The binder covers a surface of CbiT, a precorrin-6y C5,15-methyltransferase subunit from Bacillota, made mostly of loops and the ends of neighbouring strands. A tyrosine, a valine and an alanine-proline pair offer nonpolar surface, with acidic side chains and backbone groups around them.

Target sequence: MVVKILRWIKDEEFIRGNIPMTKFEARIITIGMLEIEKGDVFLDIGGGTGSISIEASLQGAKTYVIEKEDEGIDLIRKNSERFNIEDIEIIKNIAPLGIDNIHYFNKCFIGGSSKRLEEIVRTITDKIAPDGILVANFITLNNLTKFQSLLKQNGYRNIETRLIQASIVDEKTGLLKAQNPIFIVRGIKG

Starting minibinder, 64 residues: MNDAEKALALIRSGNNPTRTEVKRAYRKAHQAFKDGEVSMDEIITLTKAARVFLKQHADQIDLD

All structures and effects on binding described here are computed predictions, not measurements.

The binder presents its second and third helices. From helix 2, Lys23 and Arg27 form salt bridges with target Asp131, Tyr26 rests on target Pro130, and His30 hydrogen-bonds to target Tyr104 and Asn106. Further along, Phe33 lies against target Val41 and Tyr104, and Lys34 pairs with target Glu37 and Asp40. Helix 3 places Met40, Ile43 and Thr47 around target Tyr104, Ile44 on target His103 and Leu54 on target Pro130, while Arg51 reaches the backbone of target Asp126 and Lys127.

Each variant is made from, and compared with, the incumbent, the best design so far. Mutations are always in the binder.

## Lys34Phe and Arg51Lys

Together, Lys34Phe and Arg51Lys make the modelled interaction much weaker. The variant cannot be placed reliably on the target, so its contacts are unknown. Phenylalanine cannot form the old salt bridges to target Glu37 and Asp40, and lysine may not reproduce arginine's backbone hydrogen bonds. Either mutation could be responsible.

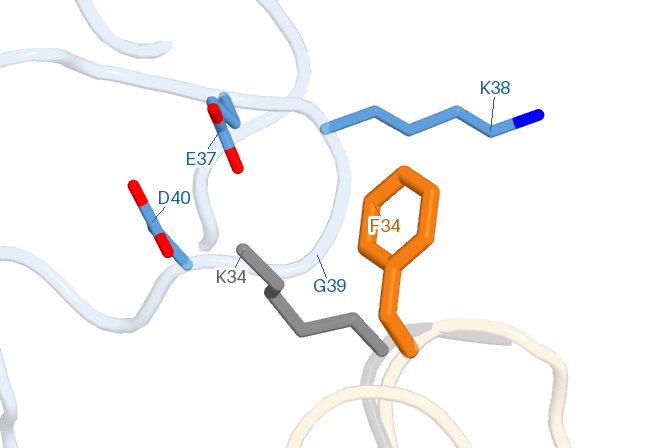
Lys34Phe, laid onto the earlier design's pose, with the old side chain in gray, the new one in orange and target Glu37 to Asp40 in blue. Only one of the repeated predictions is pictured each time, with dashes for its possible hydrogen bonds; a bond that most other predictions lack is treated as absent in the text.

## Phe33Glu

With Phe33Glu, predicted binding is reduced. Again no dependable binding geometry emerges. The original ring covers target Val41 and Tyr104, and a carboxylate, which is costly to strip of water, is probably a poor substitute on that nonpolar patch.

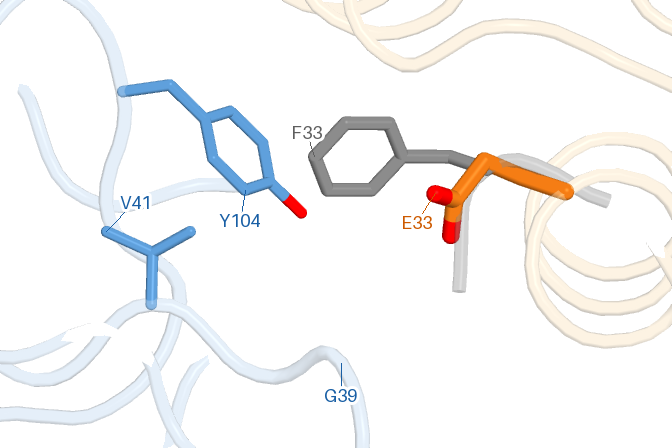
Phe33Glu beside target Gly39, Val41 and Tyr104.

## Tyr26Phe and Phe33Trp

The predicted effect of Tyr26Phe with Phe33Trp is negative. Binder Phe26 keeps target Pro130 and adds Ala129, and the tryptophan still meets target Val41 and Tyr104, but binder Met40 loses its contact with that tyrosine. The larger indole may disturb the neighbouring packing, though this pair cannot separate the mutations.

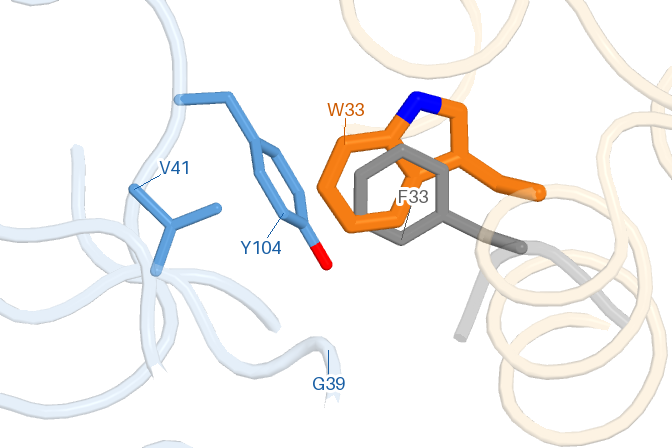
Phe33Trp with target Gly39, Val41 and Tyr104.

## Tyr26Phe and Ile44Ser

When Tyr26Phe comes with Ile44Ser, the modelled interaction gets stronger. The phenylalanine again spans target Ala129 and Pro130. On helix 3, serine stays against target His103, as isoleucine did, and adds a hydrogen bond to its backbone. Elsewhere, binder Arg51 trades its hydrogen bonds to target Asp126 and Lys127 for the backbone of Gly190, ending up beside the like-charged target Lys189, and binder Thr47 leaves target Ala129.

Broader nonpolar packing and the serine's hydrogen bond are both plausible contributors, and neither is tested alone. Both mutations pass into the new incumbent.

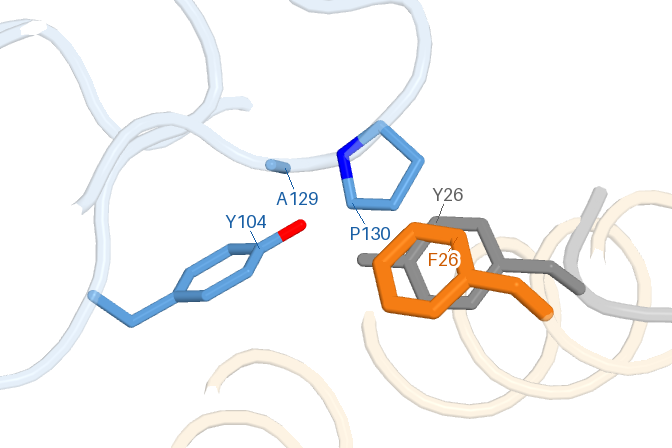
Tyr26Phe near target Tyr104, Ala129 and Pro130.

## Arg19Ser and Ala50Tyr

Predicted binding is greatly reduced by Arg19Ser with Ala50Tyr. Serine gives up the arginine's glancing contact with target Gly190, while tyrosine settles on target Pro130, which alanine hardly reached. Binder Phe26 loses target Ala129, binder Lys23 loses target Gly190, and binder Arg51 regains its earlier backbone partners. The bulky ring may be displacing its neighbours, but removing the arginine could matter too.

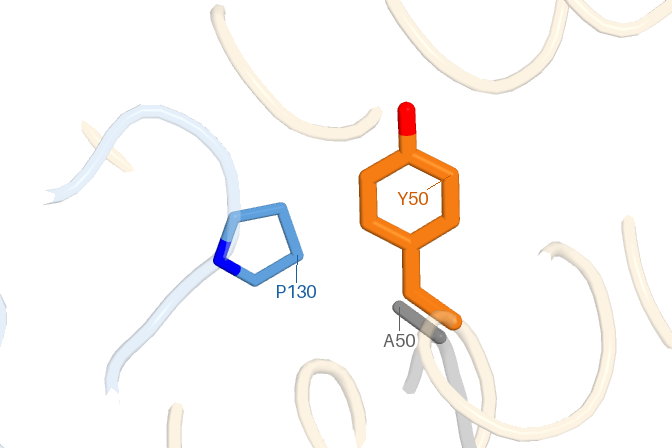
Ala50Tyr next to target Pro130.

## Phe26Leu

Phe26Leu weakens the modelled interaction. Leucine retains target Pro130 but not Ala129, which binder Thr47 picks up, and binder Arg51 shifts back to the backbone of target Asp126 and Lys127. A flat ring probably covers this alanine-proline stretch better than a branched side chain does.

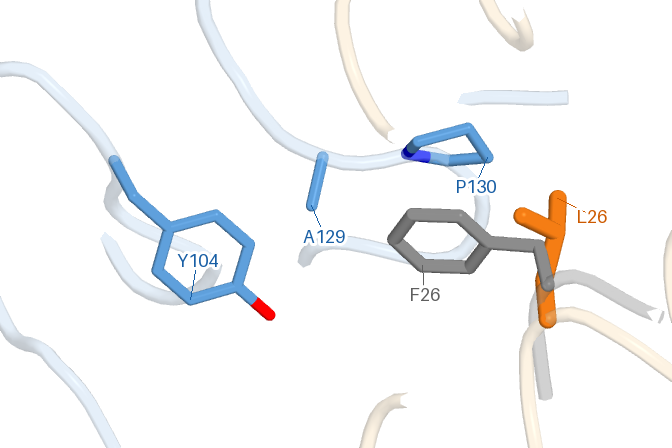
Phe26Leu with target Tyr104, Ala129 and Pro130.

## His30Phe and Lys34Asn

His30Phe combined with Lys34Asn has a strongly negative predicted effect. The binder's placement is too uncertain to read new contacts. Chemically, phenylalanine cannot make histidine's hydrogen bonds to target Tyr104 and Asn106, and asparagine has no charge to offer target Glu37 and Asp40, so both may contribute.

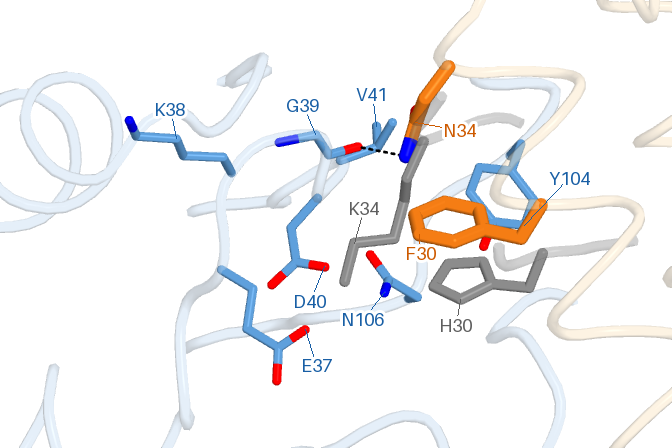
His30Phe and Lys34Asn facing target Glu37 to Val41, Tyr104 and Asn106.

## Lys23Ile and Asp41Ala

Lys23Ile and Asp41Ala leave predicted binding essentially unchanged. Isoleucine only grazes target Asp131 and Gly190, losing the salt bridge to the former but also removing a positive charge near target Arg157. Alanine drops the aspartate's marginal contact with target His103. Gains and losses may cancel, and neither mutation is kept.

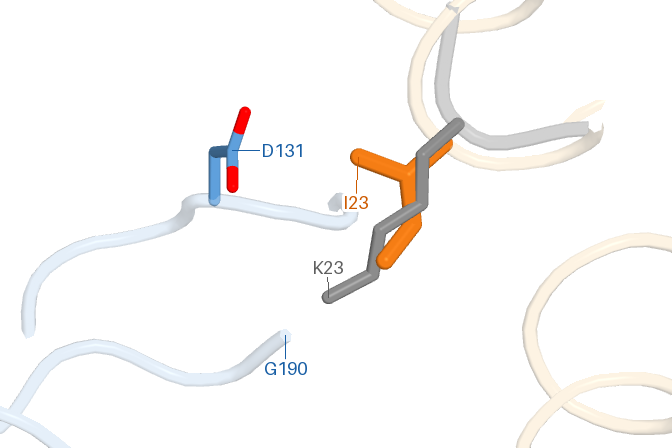
Lys23Ile beside target Asp131 and Gly190.

## Arg51Asn

Predicted binding is improved by Arg51Asn. The arginine lay against target Pro130 and Lys189 and bonded to the Gly190 backbone, at the price of bringing like charges together. Asparagine instead hydrogen-bonds to target Lys189 and the backbone of Ile128, so a likely repulsion gives way to a polar partnership. Binder Thr47 also recovers target Ala129, while binder Lys23 slips off target Gly190. This variant becomes the incumbent.

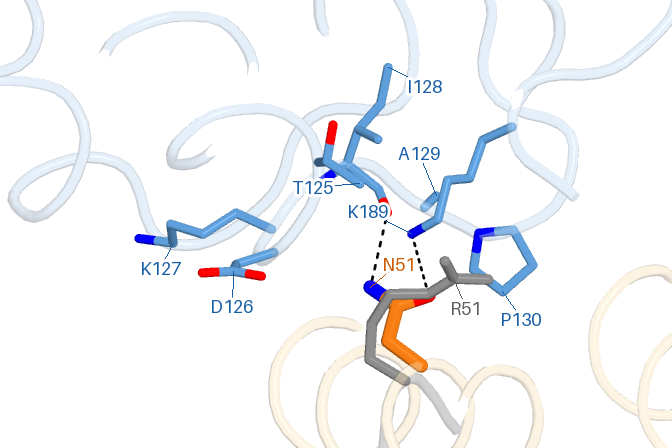
Arg51Asn among target Thr125 to Pro130 and Lys189.

## Lys23Ala

With Lys23Ala, the modelled interaction gets weaker. Alanine makes no lasting contact, and the salt bridge to target Asp131 is gone. That bridge may be useful, but the earlier isoleucine variant lost it without a net cost. Side-chain size, the accompanying Asp41Ala or the different residue at binder position 51 could explain the difference.

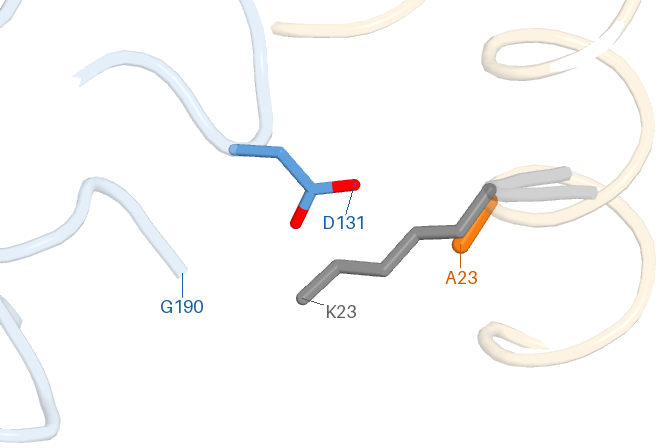
Lys23Ala near target Asp131 and Gly190.

## Phe33Asp

Phe33Asp sharply reduces predicted binding. Aspartate fails to engage target Val41 and Tyr104, and the disturbance spreads along helix 2: binder His30 loses its packing against target Tyr104 and Asn106, and binder Lys34 against target Gly39. Taken with the glutamate result, this suggests that the ring both covers a nonpolar patch and helps seat its neighbours.

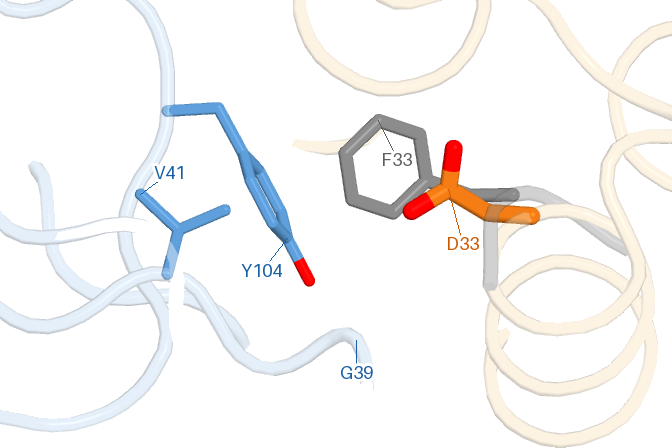
Phe33Asp opposite target Gly39, Val41 and Tyr104.

## Asp41Asn

For Asp41Asn, the predicted effect is negative. The aspartate on helix 3 only brushes target His103, and asparagine has no persistent partner. The contacts do not explain this result.

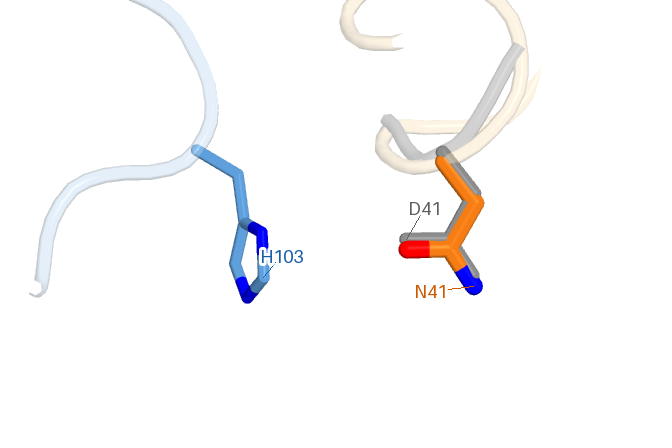
Asp41Asn with target His103.

## Arg19Asp

Arg19Asp makes the modelled interaction weaker. Only a faint contact with target Gly190 disappears, which seems too little to account for it. Reversing the charge might act at longer range or on the binder's own helix, but that is conjecture.

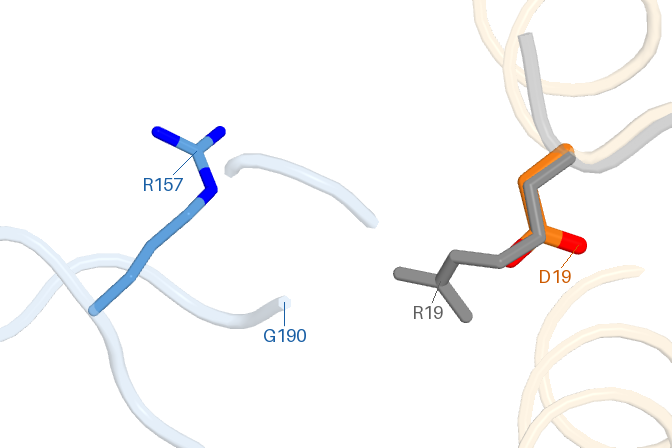
Arg19Asp near target Arg157 and Gly190.

## Lys34Leu

Predicted binding falls steeply with Lys34Leu. Leucine still touches target Gly39, but the salt bridges to target Glu37 and Asp40 vanish. With the lysine now changed alone and its packing contact preserved, the natural inference is that this acidic loop needs a positive partner.

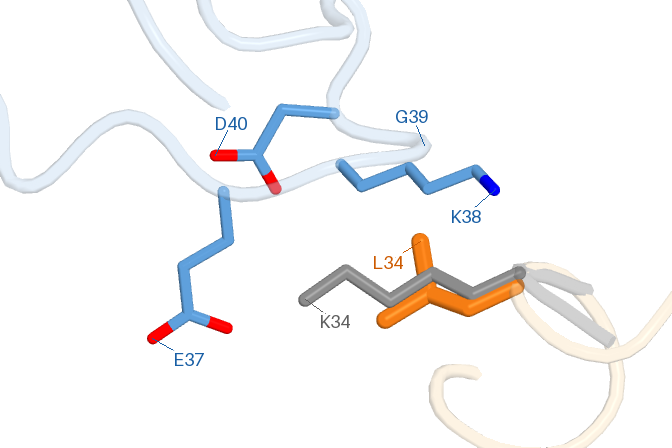
Lys34Leu against the target loop from Glu37 to Asp40.

## His30Phe

On its own, His30Phe leaves the modelled interaction far weaker. Phenylalanine lies against target Tyr104 and Asn106 as histidine did, but hydrogen-bonds to neither. Covering polar groups without satisfying them is the likely penalty.

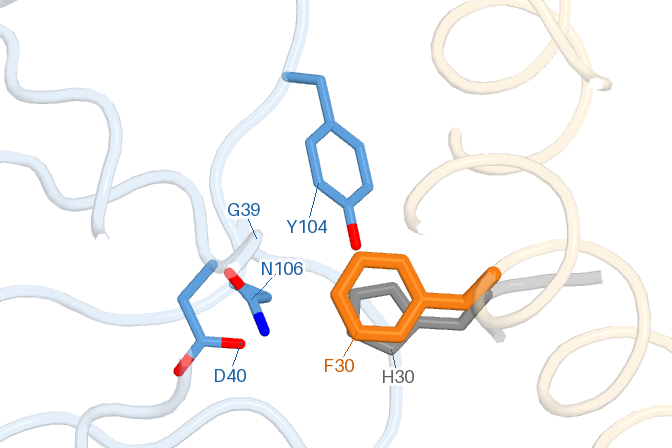
His30Phe beside target Tyr104 and Asn106, with Gly39 and Asp40.

## Asn51Tyr

Asn51Tyr has a large negative predicted effect. Tyrosine contacts and hydrogen-bonds to target Asp126, abandoning the asparagine's bonds to target Lys189 and the Ile128 backbone. The long, rigid side chain apparently carries its polar tip away from the partners that suit a short amide.

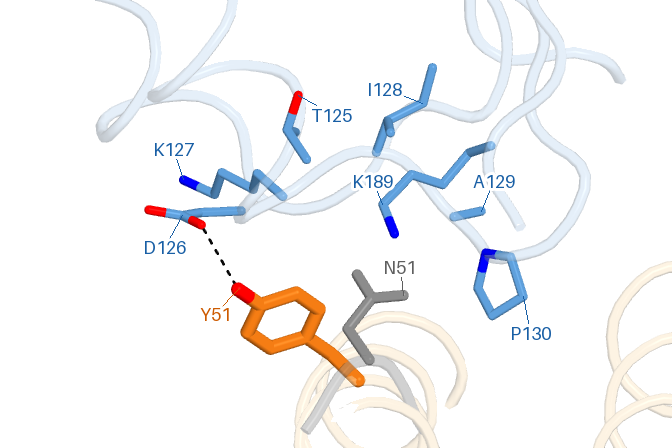
Asn51Tyr among target Thr125 to Pro130 and Lys189.

## His30Gln

The modelled interaction gets stronger with His30Gln. Glutamine keeps the hydrogen bond to target Tyr104, while giving up the bond to Asn106 and histidine's packing on both. Binder Lys23 now also presses against target Asp131, and binder Met40 reaches target His103. A flexible amide may preserve the useful hydrogen bond while letting the helices settle better. The mutation is carried forward.

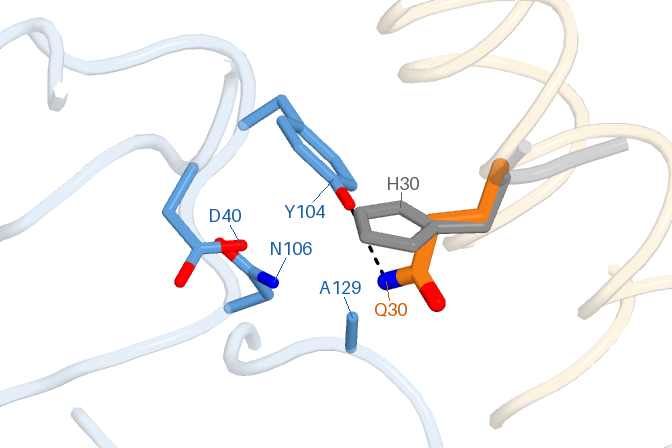
His30Gln with target Asp40, Tyr104, Asn106 and Ala129.

## Arg19Leu and Phe33Trp

With Arg19Leu and Phe33Trp, predicted binding is much reduced. Leucine loses the arginine's slight touch on target Gly190, and tryptophan holds target Val41 but leaves Tyr104. Binder Lys34 stops packing against target Asp40, although binder Lys23 gains a hydrogen bond to the target Gly190 backbone. Both tryptophan variants fare poorly, hinting that indole is too large, but so does every variant lacking binder Arg19, so the cause stays unresolved.

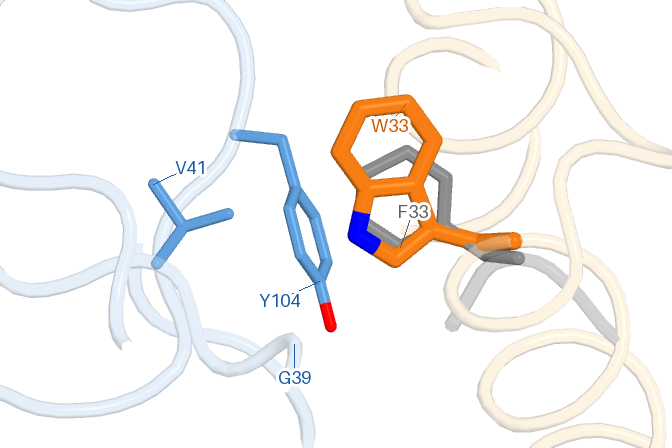
Phe33Trp next to target Gly39, Val41 and Tyr104.

## The final design

The best design is the incumbent carrying Tyr26Phe, His30Gln, Ile44Ser and Arg51Asn. Its predicted binding is greatly improved over the start, and its interface is modelled with confidence.

Final sequence: MNDAEKALALIRSGNNPTRTEVKRAFRKAQQAFKDGEVSMDEISTLTKAANVFLKQHADQIDLD

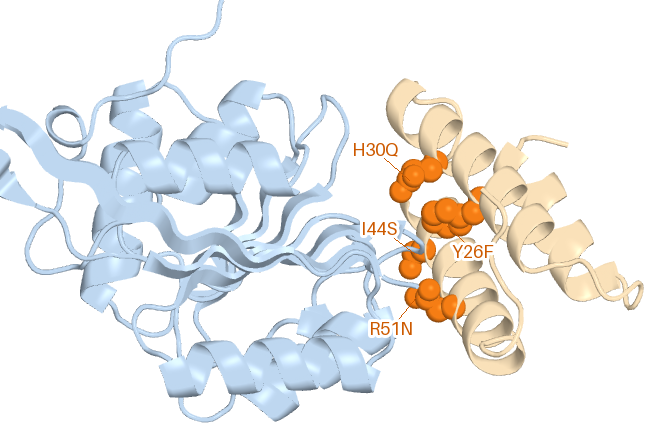
The final complex, with the target in pale blue, the binder in pale orange and the side chains that differ from the start as orange spheres.

## What this target wants

On binder helix 2, the predictions favor phenylalanine at position 26, over target Ala129 and Pro130, and at 33, over target Val41 and Tyr104. Between them, position 30 needs a hydrogen-bonding partner for target Tyr104, with glutamine the best of those tried. Positive charges flank this group: binder Lys34 for target Glu37 and Asp40, and binder Lys23 and Arg27 for target Asp131, though the evidence for Lys23 is mixed and Arg27 is untested.

On helix 3, they favor short polar side chains that reach the target's backbone: asparagine at 51, which also bonds to target Lys189, and serine at 44, whose support comes only jointly with Tyr26Phe. Binder Met40, Ile43, Thr47 and Leu54 supply the remaining packing and are never varied.

The predictions argue against acids at binder position 33, leucine at 26, a purely hydrophobic ring at 30, a neutral residue at 34 and tyrosine at 51. Tryptophan at 33 and tyrosine at 50 are suspect, but only from paired mutations. Keeping binder Arg19 and Asp41 is also favored, even though they scarcely meet the target.